The target is the ascorbate-specific PTS system EIIA component from Atopobiaceae, possibly one domain of a longer protein. EIIA components relay phosphoryl groups as bacteria import sugars and related compounds.

Target sequence: MADSQKFAFQDMLKVENIQILDSVQDWREGVRVSLDPLVKGGYAEQRYADNVVKDIESVGPYVVLTDDIALIHARPEEGAIKTQMGLLLLRKPVQFEGSDSCVTLLFALSAEDPNSHVDAIKVLATFCMDESKVARLKESETPEEIYHLLIAESEATDRAGESVLSASE

The binder is a nanobody of 116 residues, numbered straight along the chain rather than by an antibody scheme.

Starting design: EVQLVESGGGLVQAGGSLRLSCAASGSTFSILIAGWYRQAPGKQRVVVASIFGEDDTLYSNSVKGRFTISRDNAKNTVYLQMNSLKPEDTAVYYCWLLDRRFFFYWGQGTQVTVSS

Folding the sequences together gives this model.
Amino acid sequence: MADSQKFAFQDMLKVENIQILDSVQDWREGVRVSLDPLVKGGYAEQRYADNVVKDIESVGPYVVLTDDIALIHARPEEGAIKTQMGLLLLRKPVQFEGSDSCVTLLFALSAEDPNSHVDAIKVLATFCMDESKVARLKESETPEEIYHLLIAESEATDRAGESVLSASE
Amino acid sequence: EVQLVESGGGLVQAGGSLRLSCAASGSTFSILIAGWYRQAPGKQRVVVASIFGEDDTLYSNSVKGRFTISRDNAKNTVYLQMNSLKPEDTAVYYCWLLDRRFFFYWGQGTQVTVSS
Repeated sequence: MADSQKFAFQDMLKVENIQILDSVQDWREGVRVSLDPLVKGGYAEQRYADNVVKDIESVGPYVVLTDDIALIHARPEEGAIKTQMGLLLLRKPVQFEGSDSCVTLLFALSAEDPNSHVDAIKVLATFCMDESKVARLKESETPEEIYHLLIAESEATDRAGESVLSASE
Repeated sequence: EVQLVESGGGLVQAGGSLRLSCAASGSTFSILIAGWYRQAPGKQRVVVASIFGEDDTLYSNSVKGRFTISRDNAKNTVYLQMNSLKPEDTAVYYCWLLDRRFFFYWGQGTQVTVSS
């Protein structure tokens, strides 16, 4: 198996950006905590988290993708510095104002440009399509376990365009 | 603003086909990502198909090989061709879009019922 795909994810997702917590006080804390490793790592400005909170308050919970998953992000001009992802797994879900969904997986994203957002969302889509993959993430006990699951999924996603289409003869 | 209108749902016998459409109206200039999710009674919402850019698609294992997502940029419309339908495909189907301004939009949903 070639290692070139793992190099790409080492540039975008790092184990130090993955956190597991029992709970947060509310969705605002969830947003800030999920982004904290990206801010401390220099991938996003401090104001980026504030801007995500303000955007949600202004237009509603656009970050909630499915029942379990949110993508915590804002526009690049709102404080993104370099492309990077993080993840906050909550043992007890948090509810965003204006959404019926209770979220346990808060993916954090800082992206320099619109294409970086597309790439990140493509990986997230594979989890939104498969409840068993979500359950496996939620059962993880360490950030390292989560990291390996995400890297494995990224490698599978790179092969998602692989056609097993039958030239049926 | 942007409004999404799904159509094409209905009642069909197992083995049949339906084509769902999701027309975006308003001032949507650039769709980055589009997709369909479904929710059956008492079940969680799941994404069944997504399209990234023009031709980069992903499908859930439950629909791969049977469903095809496509888009028509001139009409701001996303389609879901559903073939070989099964009773377990019965659900409300919702389209969703991510535009270039990083806003997600969801439709009101269309009911698909597959009888055995």

Nothing here was tested at the bench: the structures and the effects on binding are all model predictions.

In the modelled complex, the nanobody leans on a greasy helical patch of the target. Leu32 and Ile33 in CDR1 and Phe52 in CDR2 cover target Val118, with Ile33 and Phe52 also reaching Ile121. Leu58 sits on target Lys122 and Met129, while Asp56 forms a salt bridge with Lys122. In the framework, Arg45 pairs with target Asp67 and Val47 bonds backbone to backbone with Cys128. Three CDR3 phenylalanines complete the contact: Phe102 on Pro76, Pro114 and His117, Phe103 on Val59 and Arg75, and Phe104 on Leu65, His73 and Ile121.

Each design below alters the reference, meaning the best design so far. A design becomes the new reference only if it is predicted to bind better.

### Design 1: L58T, R101E, F103H

Three mutations arrive together. Leu58 covers target Lys122 and Met129, Arg101 only grazes Arg75, and Phe103 rests on Val59 and Arg75. What do L58T, R101E and F103H do to affinity for the target?

Prediction: They reduce it, so the starting design stays the reference. Thr58 keeps Met129 but loses Lys122, Glu101 has no lasting contact, and His103 just brushes Arg75. The whole pose shifts, and Val47 loses its backbone bond to Cys128. Smaller, more polar side chains probably cover this greasy surface less well, though the trio can't be untangled.

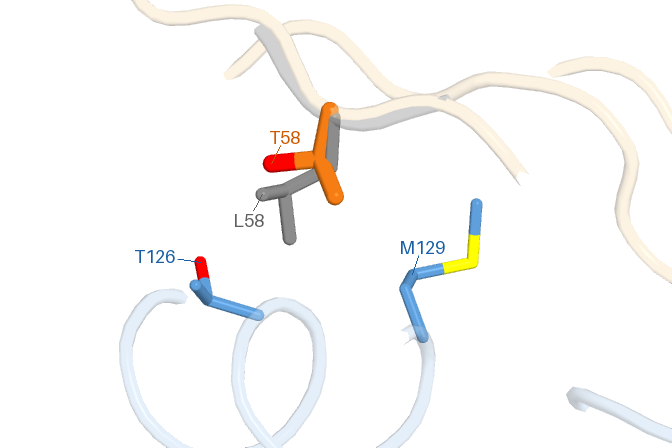
L58T beside target Thr126 and Met129, with the old side chain in gray, the new one in orange and the target in blue. Throughout, dashed lines are the polar contacts of just the one model drawn; the text follows the consensus of the predictions, so the two can differ.

### Design 2: R100W

Arg100, in CDR3, has no steady contact with the target. Describe the binding consequence of R100W.

Prediction: None. The computed affinity is about the same, and the reference stays. Trp100 does settle against target Pro114, but this extra contact brings no clear gain, perhaps because it lies at the margin of the interface.

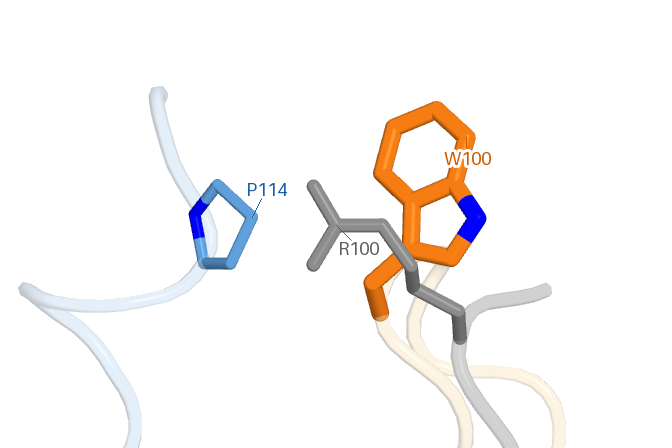
R100W beside target Pro114.

### Design 3: L98F

Leu98, in CDR3, makes only slight contact with target Ile121. Would L98F hurt how this binder sticks to the target?

Prediction: No, it should actually help, and this design becomes the new reference. Phe98 now packs against both His117 and Ile121. The likely reason is that a larger aromatic side chain covers more of this mixed aromatic and greasy surface.

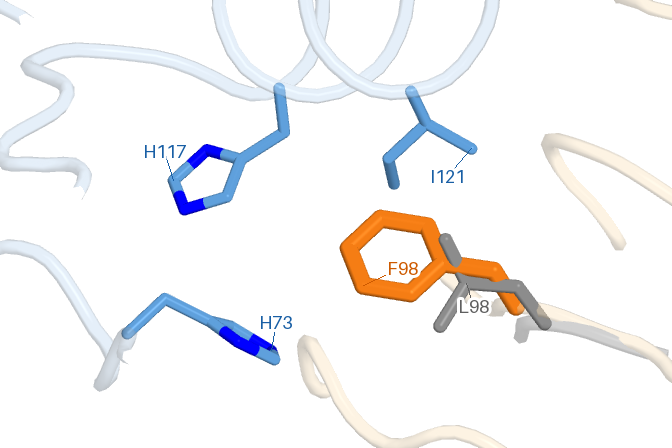
L98F beside target His73, His117 and Ile121.

### Design 4: I33L

Ile33, in CDR1, packs against target Val118 and Ile121. Should its close relative leucine, I33L, be avoided?

Prediction: Yes, binding is expected to drop, and the reference stays. Leu33 touches the same two residues, but nearby Phe52 loses its contact with Ile121. Leucine is as greasy as isoleucine but branches farther from the backbone, so shape may be what matters here.

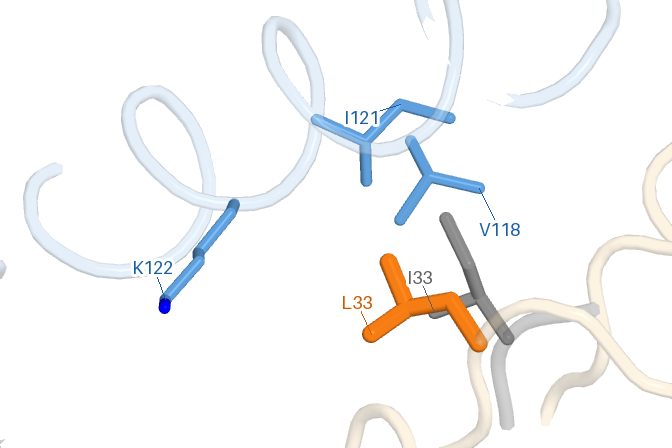
I33L beside target Val118, Ile121 and Lys122.

### Design 5: L58H

Leu58, in CDR2, packs against target Lys122 and Met129. This time it changes alone. Judge the L58H variant: does binding to the target drop?

Prediction: Yes, and by a large margin, so the reference stays. His58 hardly contacts either residue. New contacts appear elsewhere, including a hydrogen bond from Gln39 to Asp67, yet they don't make up for the loss in the model. A polar ring is probably a poor stand-in for a greasy side chain against Met129.

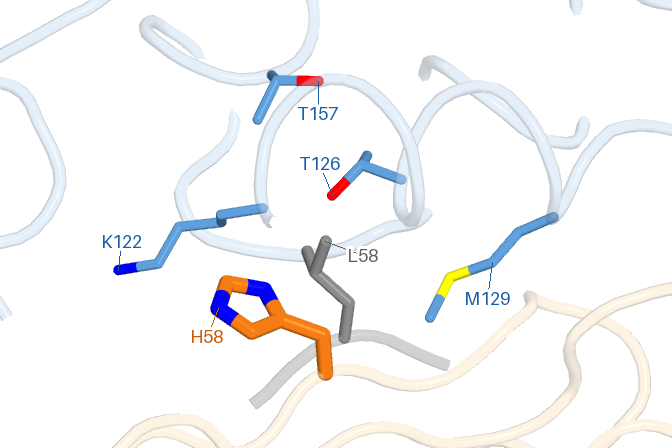
L58H beside target Lys122, Thr126, Met129 and Thr157.

### Design 6: F102Y

Phe102, in CDR3, lies across target Arg75, Pro76, Asp113, Pro114 and His117, while its backbone hydrogen-bonds to His73. Is F102Y a help, a hindrance, or neither for binding?

Prediction: A help, and this design becomes the new reference. Tyr102 keeps the backbone bond and most of the packing, though it gives up Asp113, and Phe52 loses Ile121. The contact list doesn't explain the gain. Tyrosine does keep the aromatic ring while adding a polar hydroxyl, which may suit these mixed surroundings.

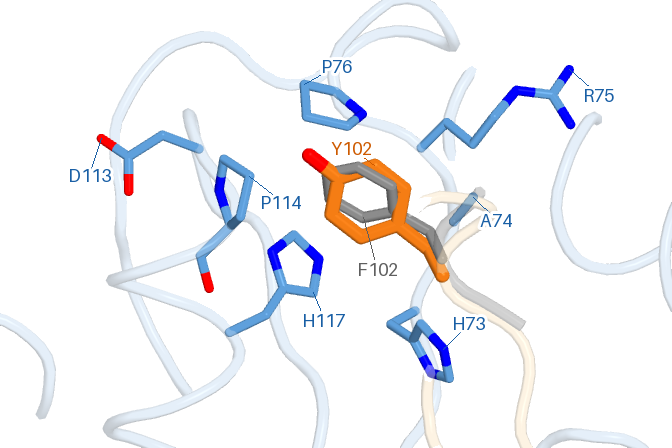
F102Y beside target His73, Ala74, Arg75, Pro76, Asp113, Pro114 and His117.

### Design 7: F29G, I33V, F103R

Phe29, in CDR1, has no steady contact with the target. Ile33 packs against Val118 and Ile121, and Phe103, in CDR3, against Val59 and Tyr62. What do F29G, I33V and F103R together do to affinity?

Prediction: They leave it about where it was, and the reference stays. Val33 holds both of its contacts. Arg103 keeps Tyr62 but sits near target Arg75, a like charge that could offset gains such as Phe52 returning to Ile121.

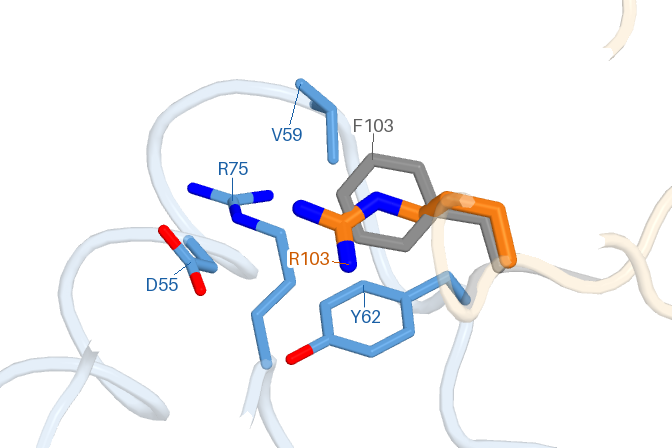
F103R beside target Asp55, Val59, Tyr62 and Arg75.

### Design 8: Y59W, Y102K, F103Y

Tyr59, in CDR2, grazes target Met129. Tyr102 covers Arg75, Pro76, Pro114 and His117, and Phe103 packs against Val59 and Tyr62. What is the binding consequence of Y59W, Y102K and F103Y?

Prediction: Decline, and a large one. The reference stays. Trp59 and Tyr103 keep their predecessors' contacts, but Lys102 holds only Arg75 and the backbone bond to His73. Swapping an aromatic ring for a positive charge beside Arg75 is a plausible cause, though the three mutations were not separated.

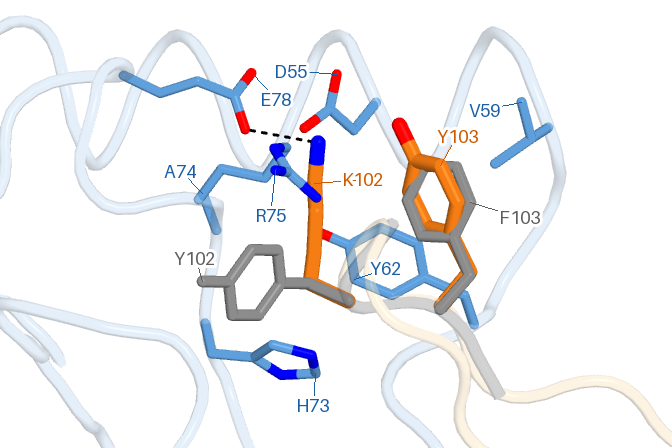
Y102K and F103Y beside target Asp55, Val59, Tyr62, His73, Ala74, Arg75 and Glu78.

### Design 9: F103R

Here the change at Phe103, which packs against target Val59 and Tyr62, stands alone. Would F103R hurt how this binder sticks to the target?

Prediction: No, there is likely no real effect, and the reference stays. Arg103 packs against the same two residues. Its long side chain can probably stand in for the ring, with its charge neither clearly helping nor harming.

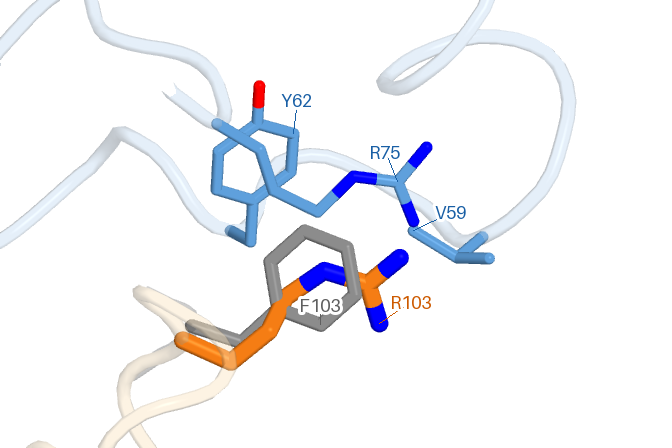
F103R beside target Val59, Tyr62 and Arg75.

### Design 10: D56E

Asp56, in CDR2, forms a salt bridge with target Lys122. Should D56E be avoided?

Prediction: Not necessarily; it looks neutral, and the reference stays. Glu56 keeps the salt bridge and also packs against Lys122, while Leu58 loses its own contact there. Both side chains carry the negative charge that Lys122 calls for, which probably explains the tie.

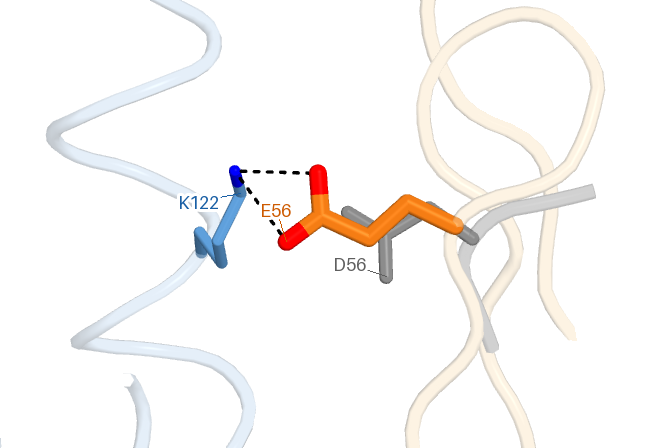
D56E beside target Lys122.

### Design 11: I33V, D99N, F103R

Ile33 packs against target Val118 and Ile121, and Phe103 against Val59 and Tyr62. Asp99, in CDR3, has no steady contact. Judge the I33V, D99N and F103R variant: does binding to the target drop?

Prediction: No, it climbs, and this design becomes the new reference. Val33 keeps its contacts and Asn99 still has none. Arg103 now forms a salt bridge with Asp55 while staying on Tyr62, despite the like charge of nearby Arg75. Arg101 gains a backbone hydrogen bond to Arg75. The new charge pairing may contribute, but F103R alone was neutral, and the gain can't be assigned to any one mutation.

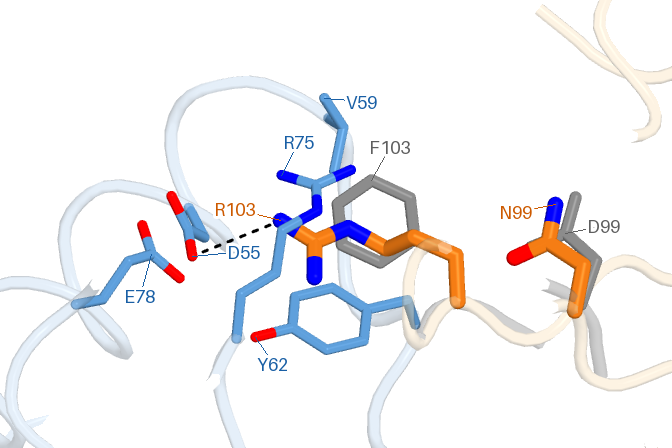
F103R and D99N beside target Asp55, Val59, Tyr62, Arg75 and Glu78.

### Design 12: F104I

Phe104, in CDR3, packs against target Leu65, Leu71, His73 and Ile121. Is F104I a help, a hindrance, or neither?

Prediction: A hindrance, so the reference stays. Ile104 only skims Tyr62 and Leu65. Trp96 picks up Ile121, but that doesn't rescue the computed binding. Isoleucine is greasy too, so the missing size and aromatic ring are the likelier problem.

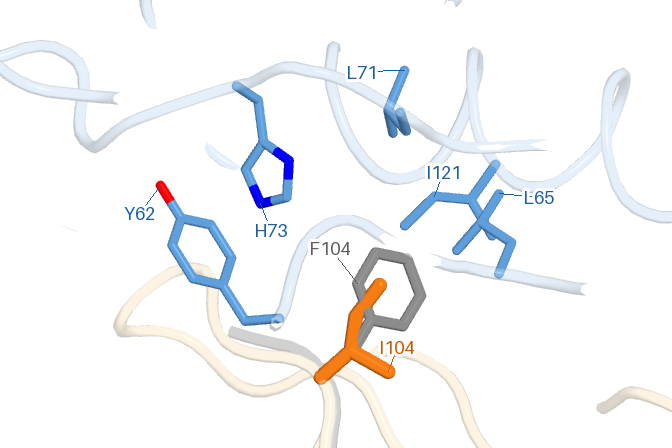
F104I beside target Tyr62, Leu65, Leu71, His73 and Ile121.

### Design 13: F52Y

Phe52, in CDR2, packs against target Val118, Ile121 and Lys122. What does F52Y do to affinity for the target?

Prediction: It leaves it roughly unchanged, and the reference stays. Tyr52 keeps Val118 and Lys122 but lets go of Ile121. The retained aromatic ring probably preserves most of what matters.

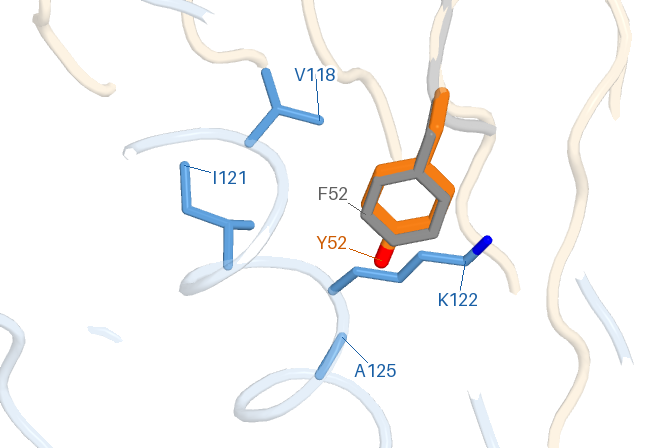
F52Y beside target Val118, Ile121, Lys122 and Ala125.

### Design 14: R100L

Arg100 now grazes target Pro114. Describe the binding consequence of R100L.

Prediction: None. The modelled affinity barely moves, and the reference stays. Leu100 packs against Pro114, much as tryptophan did in the earlier R100W design, again without a clear benefit. Greasy contact at this spot seems to count for little.

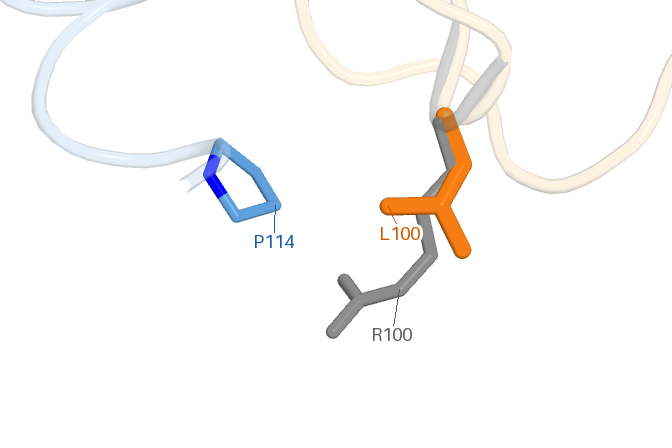
R100L beside target Pro114.

### Design 15: L32T, S50N, F52L

Leu32, in CDR1, packs against target Pro114 and Val118. Ser50, in CDR2, lightly touches Ala125 and Met129, and Phe52 covers Val118, Ile121 and Lys122. Would L32T, S50N and F52L hurt how this binder sticks to the target?

Prediction: Yes, badly, and the reference stays. The model can't settle on a reliable placement for this variant, so there are no new contacts to compare. Losing a greasy side chain at 32 and an aromatic one at 52 may weaken the hold on the helix, but the share of each mutation is unknown.

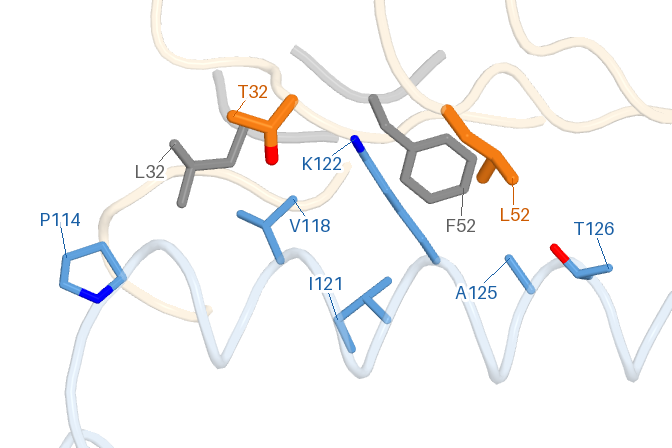
F52L and L32T beside target Pro114, Val118, Ile121, Lys122, Ala125 and Thr126.

### Design 16: F98Q

Phe98 packs against target His73, His117 and Ile121. Should F98Q be avoided?

Prediction: Yes, binding is expected to fall a long way, and the reference stays. Gln98 gains a hydrogen bond to His117 but loses His73 and Ile121, and several neighbors lose contacts as well. One polar bond probably can't repay the lost aromatic cover.

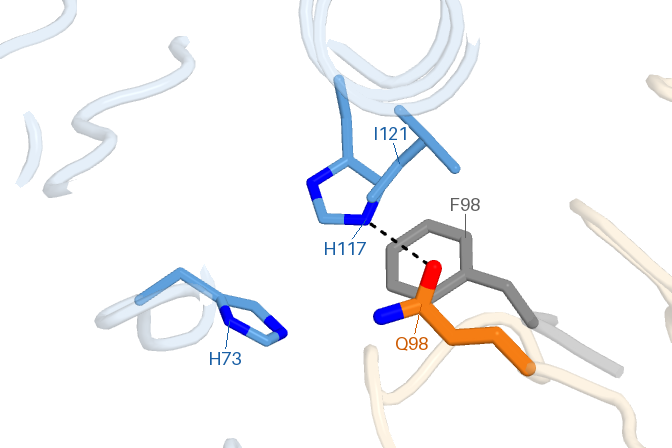
F98Q beside target His73, His117 and Ile121.

### The final design

The best design is the reference set by Design 11. It carries I33V, L98F, D99N, F102Y and F103R, and is predicted to bind far better than the starting design.

Final design: EVQLVESGGGLVQAGGSLRLSCAASGSTFSILVAGWYRQAPGKQRVVVASIFGEDDTLYSNSVKGRFTISRDNAKNTVYLQMNSLKPEDTAVYYCWLFNRRYRFYWGQGTQVTVSS

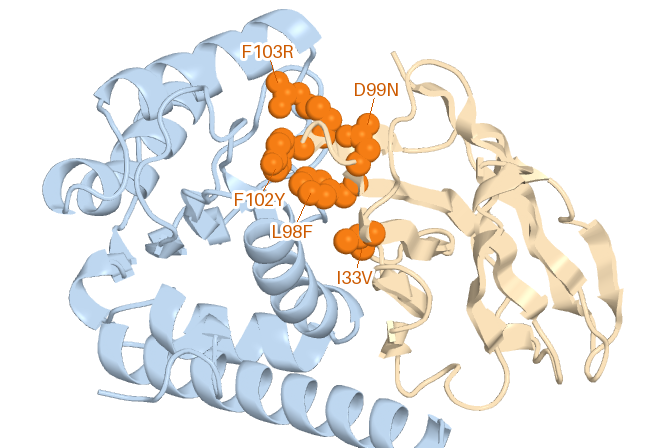
The whole final complex, with the target in pale blue, the binder in pale orange and the side chains that differ from the start as orange spheres.

### What this target wants from a binder

The predictions favor a broad greasy and aromatic face against the target's helices, framed by a few well-placed charges. In CDR3, position 98 wants phenylalanine: leucine is weaker and glutamine far worse. Position 104 also wants phenylalanine rather than isoleucine. Position 102 favors an aromatic, with tyrosine ahead of phenylalanine; lysine appeared only in a losing trio, so the case against it is weaker.

In CDR2, position 58 should stay leucine, since histidine alone costs a great deal. Position 52 accepts phenylalanine or tyrosine, while leucine was tried only in a failed combination. In CDR1, position 33 suits isoleucine or valine better than leucine. Leu32 looks useful, but was never changed alone.

Among the charges, position 56 needs an acid to meet target Lys122, and aspartate and glutamate serve equally. Position 103 takes phenylalanine or arginine, and arginine can reach target Asp55, though Arg75 nearby is a reason for caution with positive charge. D99N belongs to a winning trio, but its own effect is unknown. Position 100 is tolerant, and extra contact with Pro114 there earns nothing clear. Arg45 and Val47 hold steady framework contacts in the final model, but neither was tested by mutation, so keeping them is the cautious choice.

Above all, avoid trading greasy or aromatic cover at the center for small or polar side chains, even when a new hydrogen bond appears in return.